# Antibody Fv replacements against a DUF1289 domain-containing protein

The target was a DUF1289 domain-containing protein from a Rhodospirillaceae bacterium: MTTSSEINGALRRVVSPCAGVCVLHTESKLCLGCYRTIAEISHWQNMSATEQHRVMAKIAVRRAEDRCE

The starting Fv, with heavy (HC) and light (LC) chains each numbered sequentially: VH: QVQLVQSGGEVKKPGASVKVSCKASGYTFSDAIISWVRQAPGQGLEWMGWIIPVLGTTKYAQKVQGRVSMTIDTHTSTANMELRSLRSDDTAVYYCAKSPDGDDDDDPDSKKWVWGQGTTVTVSS VL: DVVMTQSPLSLPVTLGQPASISCRSSQSLRFRRGKNYLSWFQQRPGQSPRRLIYKASNRASGVPDRFSGSGSGTDFTLKISRVEAEDVGVYYCMQSLGSTYTFGGGTKVEIK

Co-folded model of the target and the binder:
């Protein structure tokens, strides 16, 4: 079963995590400002609330990985 | 199979502009990055910039900033690079290239850089 | 700005012998997950470039295993274990650390 945050957040859409200036890491195609991939950014407006919350969970993992360096 | 086919060679005078096109086939719209790289005769590779087709976002190398425009025509799957105010040292072969899809994922075919055949631009007075 | 320096500029080799090409960056290319964001490209005479190695040591699809990459941080090496006639050409390292690309100046491999 999913985490409690997915259950609690599945009904509301996420405000875009974009901070306005995206520093792209070209090899991974990841924005280092918002930690979304190019594909996630381009599809964001067409994602369901559930899909957006899944992306937010991925963002959290990506941020944590970079802090442990 | 991804293929990039570029427009034909051109001869230009200093001060003119040139537009090089790069048509993609075997390529579905995705998170790819299209780069433009040039090579003057007998010289090394010089990255000029990239464009993200699905977003239209660009980044240009400082040396050509202000003289270059990179655009995408999504209907024809064509990337375009325009270089303005040409000088003789802009004489080069111009390549378009698709970098691999991102995320370090498991698709081995997504790890390939794909290059166009090159377009020779000659700038002479 | 990341500066990429290759040596040697020209590398005459005997067929069947090993070749080694060096690339140094002005700053560490080590980044996310400890990976080194360095690629090696080959350009045969009259042809478009081709990626041989990505992330310092991974061979791209279809690249013969006589090509290998090594190194980390600021110092990287491309090795060809036994040079073949088809390996003649110019080899470029390239950094992909951030939002730009920078190529090294190139190393011309030729048969002596």
């Amino acid at each position: 079963m999913t985490t409690s945050s997915e259950i609690n957040g599945a009904l509301r859409r996420v405000v875009s995590p974009c901070a306005g200036v995206c520093v792209l890491h070209t090899e991974s195609k990841l924005c280092l400002g918002c930690y979304r991939t190019i594909a996630e950014i381009s599809h964001w407006q067409n994602m369901s609330a559930t899909e957006q919350h899944r992306v937010m969970a991925k963002i959290a993992v990506r941020r944590a990985e970079d802090r442990c360096e | 199979q991804v293929q990039l086919v570029q427009s034909g060679g051109e001869v230009k005078k200093p001060g003119a502009s040139v537009k090089v096109s790069c048509k993609a086939s075997g390529y579905t719209f995705s998170d790819a990055i299209i780069s433009w790289v040039r090579q003057a005769p007998g010289q090394g590779l010089e990255w000029m910039g990239w464009i993200i087709p699905v977003l239209g976002t660009t980044k240009y190398a400082q040396k050509v900033q202000g003289r270059v425009s990179m655009t995408i025509d999504t209907h024809t799957s064509t990337a375009n690079m325009e270089l303005r105010s040409l000088r003789s040292d802009d004489t080069a072969v111009y390549y378009c290239a698709k970098s691999p899809d991102g995320d370090d994922d498991d698709d081995p075919d997504s790890k390939k850089w794909v290059w166009g055949q090159g377009t020779t631009v000659t700038v002479s007075s | 700005d990341v500066v990429m320096t290759q040596s040697p500029l020209s590398l005459p080799v005997t067929l069947g012998q090993p070749a080694s090409i060096s690339c140094r960056s002005s700053q560490s290319l080590r980044f996310r997950r400890g990976k080194n964001y360095l690629s090696w490209f080959q350009q045969r005479p009259g042809q478009s470039p081709r990626r041989l190695i990505y992330k310092a040591s991974n061979r791209a699809s279809g690249v013969p295993d006589r090509f290998s990459g090594s190194g980390s941080g600021t110092d990287f090496t491309l090795k060809i274990s036994r040079v073949e006639a088809e390996d003649v050409g110019v080899y470029y390292c390239m950094q992909s650390l951030g939002s730009t690309y920078t190529f090294g100046g190139g190393t011309k491999v030729e048969i002596k």

All structures were computed, and changes in binding reflect how a structure prediction model judged each mutant's interface, not measurements.

## HC p.Ser30Arg, p.Asp31Glu, p.Ile33Val and p.Gly102Tyr

This mutant was predicted to boost binding and became the current lead. In CDR-H3, Gly102 had only grazed the target, whereas tyrosine packed against target Leu30, Thr37 and Arg62 and hydrogen-bonded to the arginine. A ring with a hydroxyl suits such a mixed polar and nonpolar patch.

In CDR-H1, the longer Glu31 stayed against target Ala39 and traded a backbone hydrogen bond with Lys29 for a hydrogen bond to His43. Val33 kept target Lys29 but let go of Thr26 and Ile38, and Arg30 just brushed target Ser42. The tyrosine plausibly helped, though no replacement was tested alone.

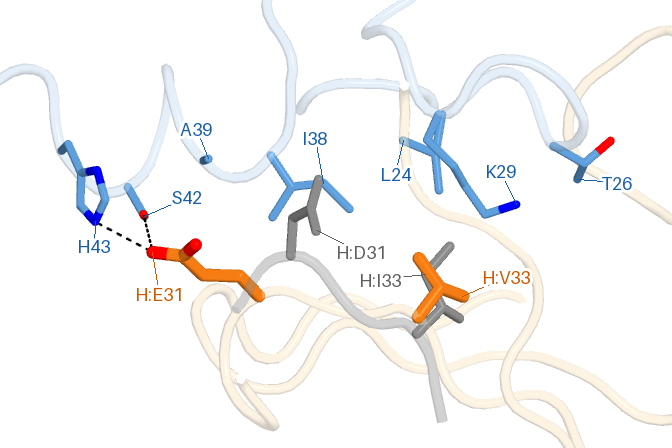
HC p.Asp31Glu and p.Ile33Val near target Lys29, Ala39 and His43, with old side chains in gray, new ones in orange and target residues in blue. In every panel, a dashed line is a polar contact in that particular model; a bond that most other predictions lack is treated as absent in the text.

## HC p.Ala32Ser

The replacement was expected to enhance affinity, and it was carried forward. Neither residue at this CDR-H1 position made steady contact with the target, and LC Arg32 lost its packing on target Tyr35. The contacts did not explain the gain, although an effect on loop shape was possible.

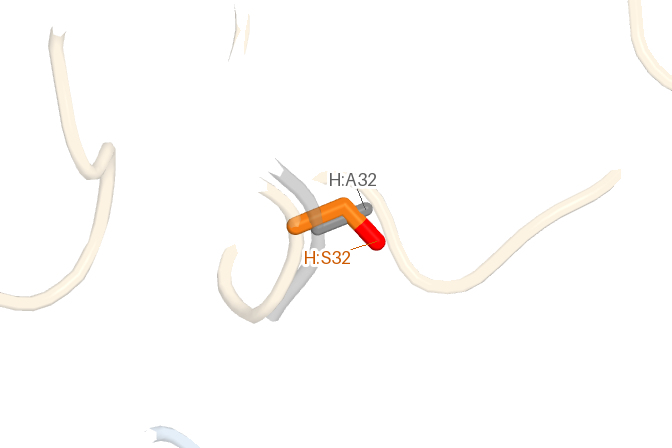
HC p.Ala32Ser, with no target residue close enough to draw.

## HC p.Glu31Tyr and p.Ile52Tyr

Predicted binding diminished sharply with this pair, which was dropped. In the current lead, Glu31 met target Ala39 and His43, while Ile52 of CDR-H2 lay against target Leu24 and Ile38. The mutant had no reliable bound structure. Two bulky rings may have crowded this face, but either could have been responsible.

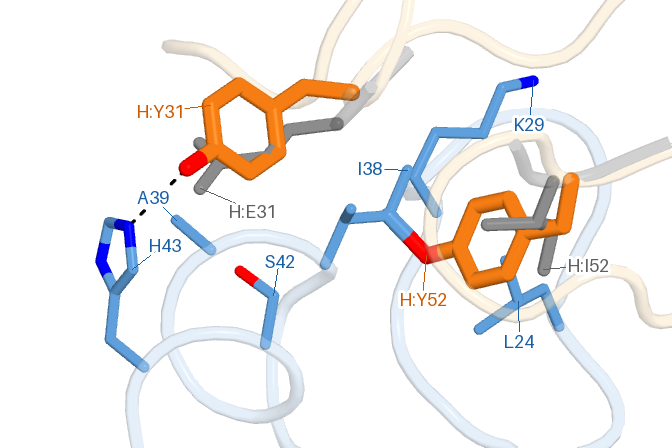
HC p.Glu31Tyr and p.Ile52Tyr near target Leu24, Ile38, Ala39 and His43.

## HC p.Asp104Glu and LC p.Ser99Asp

Together these were predicted to boost binding, and the mutant became the current lead. HC position 104 stayed clear of the target. In CDR-L3, Ser99 had skimmed target Val23, Leu24 and Thr26, whereas aspartate packed on Val23. Neighbouring LC Thr100 gained a backbone hydrogen bond to target Thr26, and HC Leu55 gained packing on target Ser42, while HC Ile52 lost target Leu24. Aspartate formed no salt bridge, so better loop seating seemed likelier than charge pairing.

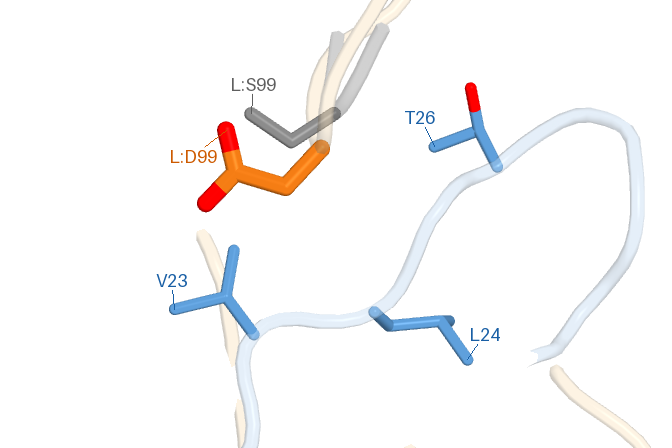
LC p.Ser99Asp beside target Val23, Leu24 and Thr26.

## HC p.Glu31Val and LC p.Tyr37Leu

This mutant was expected to reduce affinity and was not kept. HC Val31 packed on target Ile38 and Ala39 but could not reproduce glutamate's hydrogen bond to His43. In CDR-L1, leucine retained target Glu27 but lost the tyrosine's contact with His25. HC Tyr102 also lost its hydrogen bond to target Arg62, which formed a salt bridge with HC Glu104 instead. The new contacts apparently did not repay the losses.

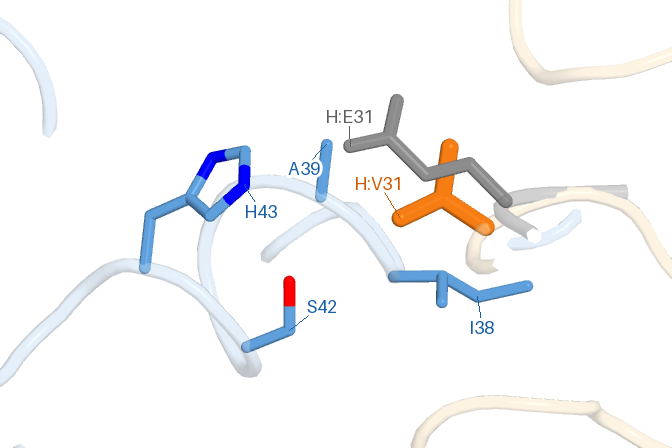
HC p.Glu31Val near target Ile38, Ala39 and His43.

## LC p.Ala60Leu

Predicted binding was essentially unchanged, and the current lead stood. This CDR-L2 position made no lasting target contact with either residue, so the larger hydrophobic side chain presumably had nothing on the target to bury itself against.

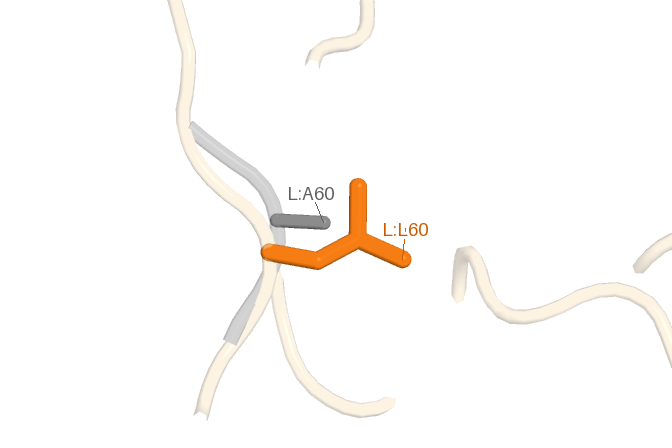
LC p.Ala60Leu, with no target residue within drawing range.

## HC p.Asp101Asn with LC p.Phe31Gly, p.Lys55His and p.Gly98Thr

A large reduction in affinity was expected, and the set was discarded. The complex could not be modelled with confidence. HC Asp101 and LC Lys55 had only grazed target Lys29 and Glu27, respectively. LC Phe31, however, had packed on target Leu32, and the LC Gly98 backbone had hydrogen-bonded to target Thr26. Removing the ring or adding a branched side chain to that turn could each have been costly.

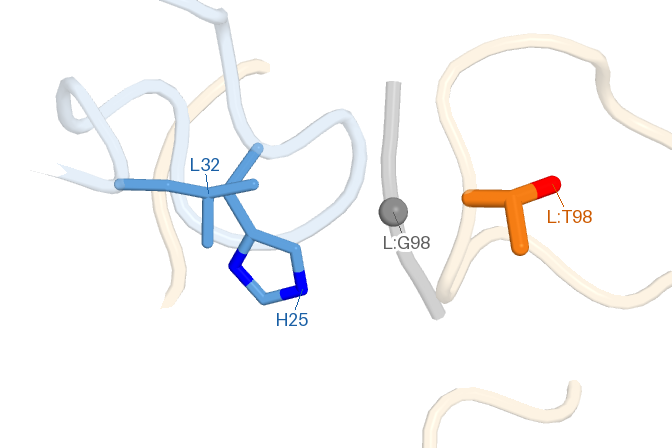
LC p.Gly98Thr, laid onto the current lead's pose, near target His25 and Leu32.

## HC p.Tyr102Met with LC p.Phe31Tyr, p.Leu97Tyr and p.Asp99Lys

These replacements were predicted to diminish binding greatly and went no further. No dependable pose emerged. HC Tyr102 had covered target Leu30, Thr37 and Arg62, and methionine offers neither its ring nor its hydroxyl. LC Phe31, Leu97 and Asp99 had engaged target Leu32, His25 and Val23, respectively. With so much altered, the cause could not be singled out.

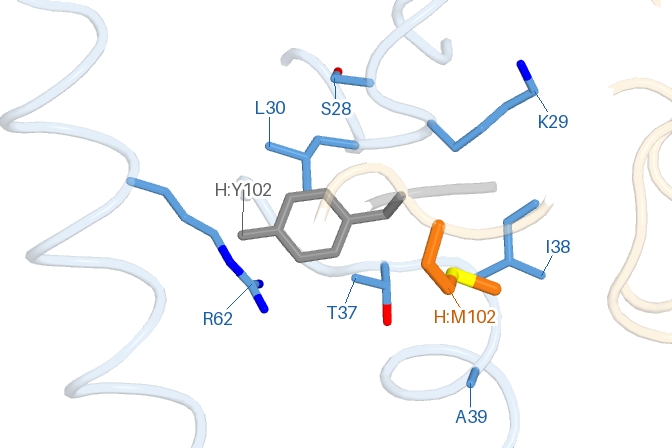
HC p.Tyr102Met near target Leu30, Thr37 and Arg62.

## LC p.Lys35Ala

Expected affinity stayed about level, so the current lead was retained. Alanine gave up this CDR-L1 lysine's packing on target Glu69. Meanwhile LC Arg33 formed salt bridges with target Glu65 and Asp66, and LC Phe31 gained target His25. The lysine appeared dispensable, perhaps because a neighbouring basic residue could engage the same acidic stretch.

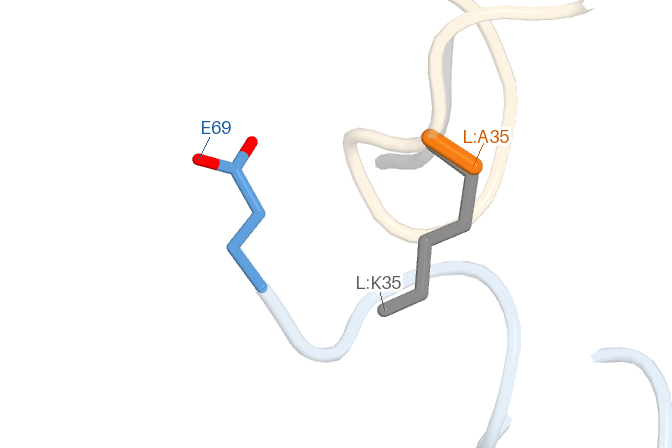
LC p.Lys35Ala beside target Glu69.

## HC p.Pro100Phe and LC p.Tyr37Met

The pair was predicted to diminish binding severely and was set aside. No trustworthy pose was found. HC Pro100 had made a backbone hydrogen bond to target Lys29, and LC Tyr37 had rested on target His25 and Glu27. Proline restricts backbone shape, so a bulky, more flexible substitute may have disturbed CDR-H3, though the methionine could also have contributed.

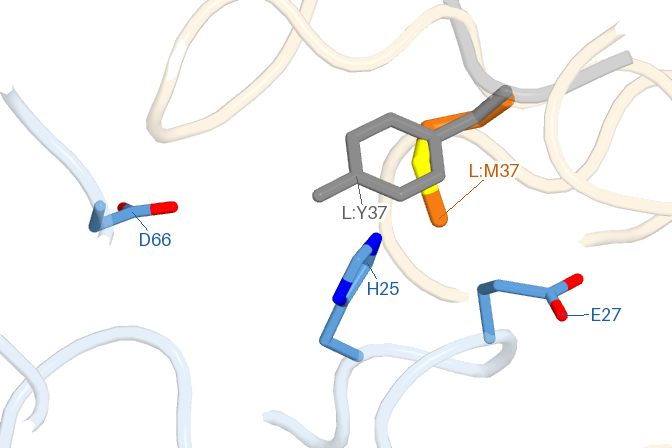
LC p.Tyr37Met, laid onto the current lead's pose, near target His25 and Glu27.

## HC p.Ile52Lys with LC p.Gly34Phe, p.Tyr54Lys and p.Ser96Asp

Expected affinity fell steeply, and none of these was kept. The mutant's placement was uncertain, but the old contacts suggested two problems. Lysine put a charge where HC Ile52 had packed on hydrophobic target Ile38. Aspartate put an acid where LC Ser96 had hydrogen-bonded to target Glu27, inviting repulsion. LC Gly34 and Tyr54 had made only glancing contact with the target.

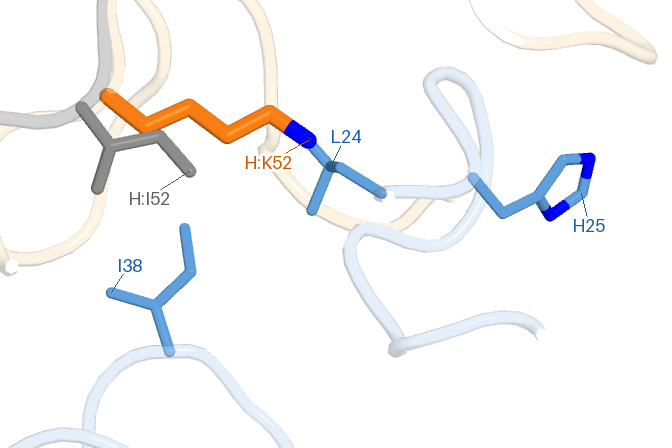
HC p.Ile52Lys, laid onto the current lead's pose, near target Leu24 and Ile38.

## LC p.Gly34Tyr and p.Tyr37Ser

No clear change in binding was predicted, and the current lead remained. Ser37 kept target Glu27 but lost His25. Tyr34, replacing a glycine that had hardly touched the target, packed on His25, Glu27 and Ser28, so the new ring appeared to stand in for the old one.

Elsewhere, HC Arg30 and Glu31 gained hydrogen bonds to target Ser42. HC Tyr102 lost its hydrogen bond to target Arg62, and LC Arg51 its salt bridge to target Glu27, suggesting that neither bond was indispensable.

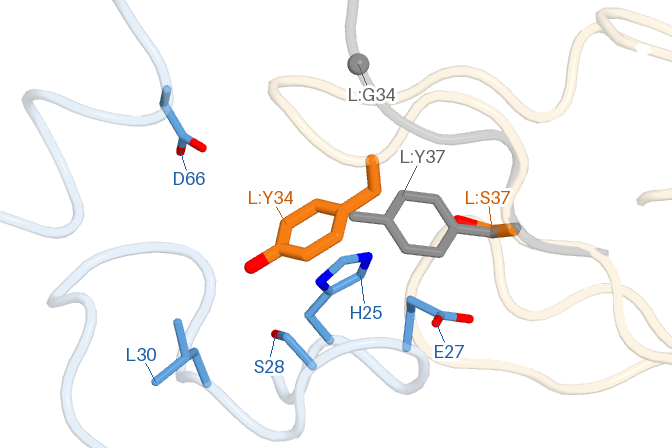
LC p.Gly34Tyr and p.Tyr37Ser near target His25, Glu27 and Ser28, with the old binder laid onto the new pose.

## HC p.Glu31Asp, p.Val33Ile and p.Tyr102Gly with LC p.Gly98Leu

This combination was expected to reduce affinity substantially and was dropped. The HC replacements restored starting residues. Asp31 lost the hydrogen bond to target His43, and Gly102 gave up target Leu30, Thr37 and Arg62. Ile33 packed more widely, on target Leu24, Thr26, Lys29 and Ile38, without rescuing the mutant.

LC Leu98 preserved the backbone hydrogen bonds to target Thr26, although LC Ser96 lost its bond to target His25. The result fitted a benefit from the earlier HC replacements, but the leucine prevented a clean test.

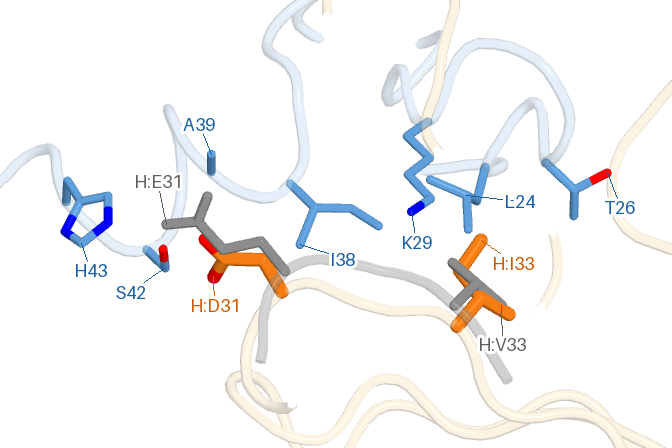
HC p.Glu31Asp and p.Val33Ile near target Thr26, Lys29, Ile38 and His43.

## HC p.Tyr102Asp with LC p.Gly34Leu, p.Gly98Leu and p.Asp99Ser

Binding was predicted to diminish markedly, leaving the current lead in place. The model found no convincing arrangement. HC Asp102 might in principle pair with target Arg62, but it lacked the ring that had also covered Leu30 and Thr37. The LC replacements enlarged two loop glycines and removed the aspartate lying on target Val23, so the blame could not be divided.

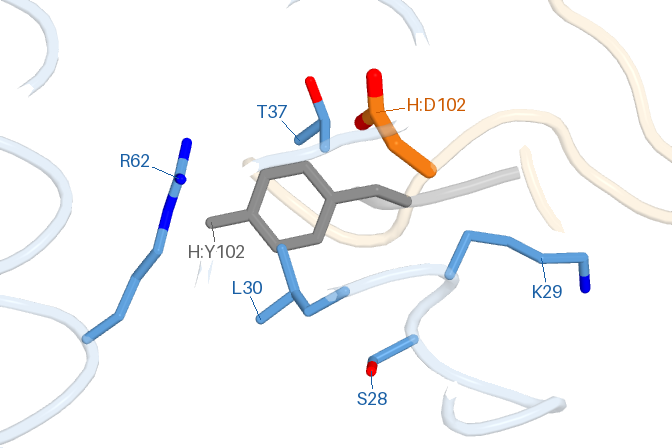
HC p.Tyr102Asp near target Leu30, Thr37 and Arg62.

## HC p.Glu31Thr and p.Pro100Trp

This mutant was expected to reduce affinity greatly and was not carried forward. Its pose was unresolved. Threonine was probably too short to reach target His43 as glutamate had, and tryptophan replaced the proline whose backbone bonded to target Lys29. Both aromatic replacements of Pro100 thus accompanied large predicted losses, though neither came alone.

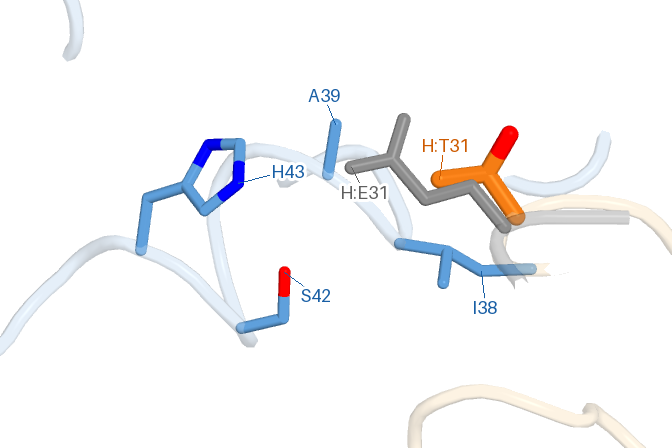
HC p.Glu31Thr, laid onto the current lead's pose, near target Ala39 and His43.

## HC p.Glu31Met and p.Ser99Gly with LC p.Phe31Leu and p.Gly98Asp

Predicted binding diminished heavily, and the mutant was discarded without a credible bound model. The HC replacements removed side chains that had hydrogen-bonded to target His43 and Lys29. On the LC, leucine replaced the ring against target Leu32, and aspartate added a charge to the turn holding target Thr26. Any of these could have mattered.

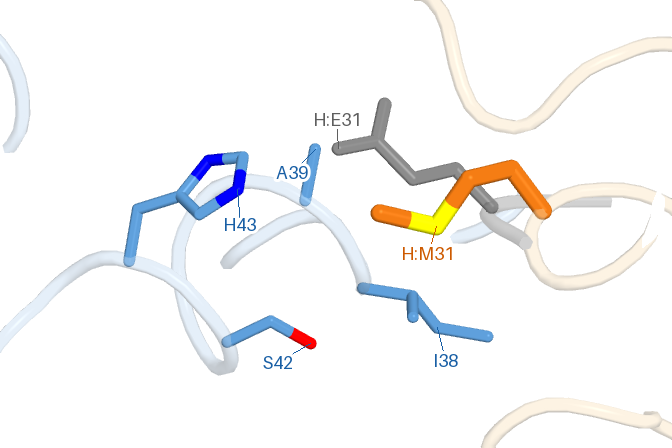
HC p.Glu31Met near target Ile38, Ala39 and His43.

## LC p.Ser96Arg and p.Thr100Ile

These replacements were expected to reduce affinity sharply and were not kept. No pose could be assigned confidently. Ser96 had bonded to target His25 and Thr26 through backbone interactions, as well as to Glu27, and Thr100 had made a backbone hydrogen bond to target Thr26. Arginine complemented the glutamate in charge but may have been too large, and an effect of the isoleucine could not be excluded.

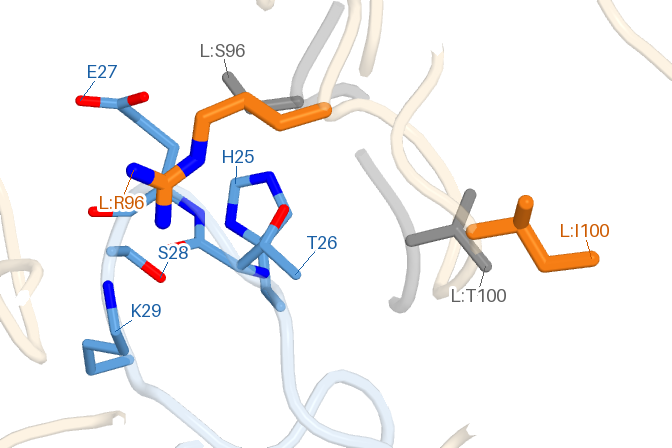
LC p.Ser96Arg and p.Thr100Ile, laid onto the current lead's pose, near target His25, Thr26 and Glu27.

## The resulting design and what the target wants

The best design carried HC p.Ser30Arg, p.Asp31Glu, p.Ala32Ser, p.Ile33Val, p.Gly102Tyr and p.Asp104Glu, plus LC p.Ser99Asp. It was predicted to bind far better than the starting Fv, with moderate confidence in its interface.

Its sequence was: VH: QVQLVQSGGEVKKPGASVKVSCKASGYTFRESVISWVRQAPGQGLEWMGWIIPVLGTTKYAQKVQGRVSMTIDTHTSTANMELRSLRSDDTAVYYCAKSPDYDEDDDPDSKKWVWGQGTTVTVSS VL: DVVMTQSPLSLPVTLGQPASISCRSSQSLRFRRGKNYLSWFQQRPGQSPRRLIYKASNRASGVPDRFSGSGSGTDFTLKISRVEAEDVGVYYCMQSLGDTYTFGGGTKVEIK

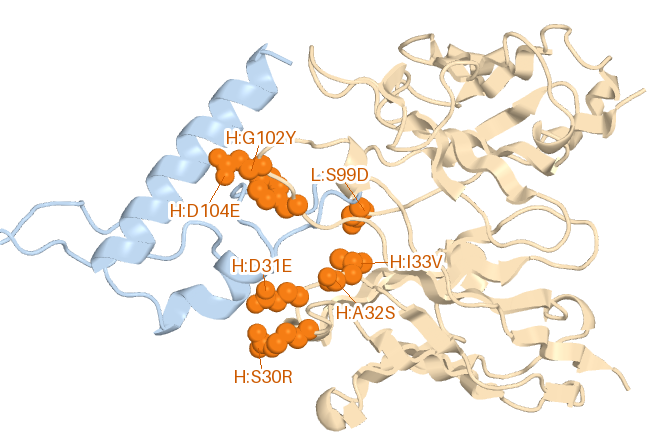
The whole final complex, with the target in pale blue, the binder in pale orange and side chains differing from the start as orange spheres.

The predictions favored a close grip on the target loop from Val23 to Leu30. LC residues 96 to 101 held it largely through backbone hydrogen bonds, with small Ser96 and Gly98 and with Asp99 against target Val23. HC Ser99, HC Pro100 and LC Tyr101 hydrogen-bonded to target Lys29. A CDR-L1 tyrosine covered target His25 and Glu27, apparently about as well from position 34 as from 37, and LC Phe31 covered target Leu32.

Around that loop, the models favored tyrosine at HC 102 for target Leu30, Thr37 and Arg62, and glutamate at HC 31 for target His43. Aliphatic HC Ile52, Val54 and Leu55 suited the target helix from Ile38 to Ser42. LC Arg32 paired with target Asp66, while LC positions 35 and 60 tolerated the replacements tried.

The predictions argued against bulk or charge at HC 52, LC 96 and LC 98, aromatics at HC 100, and giving up HC Glu31, HC Tyr102 or LC Phe31. All of these cautions came from mutants with several replacements, so they remained inferences about each position.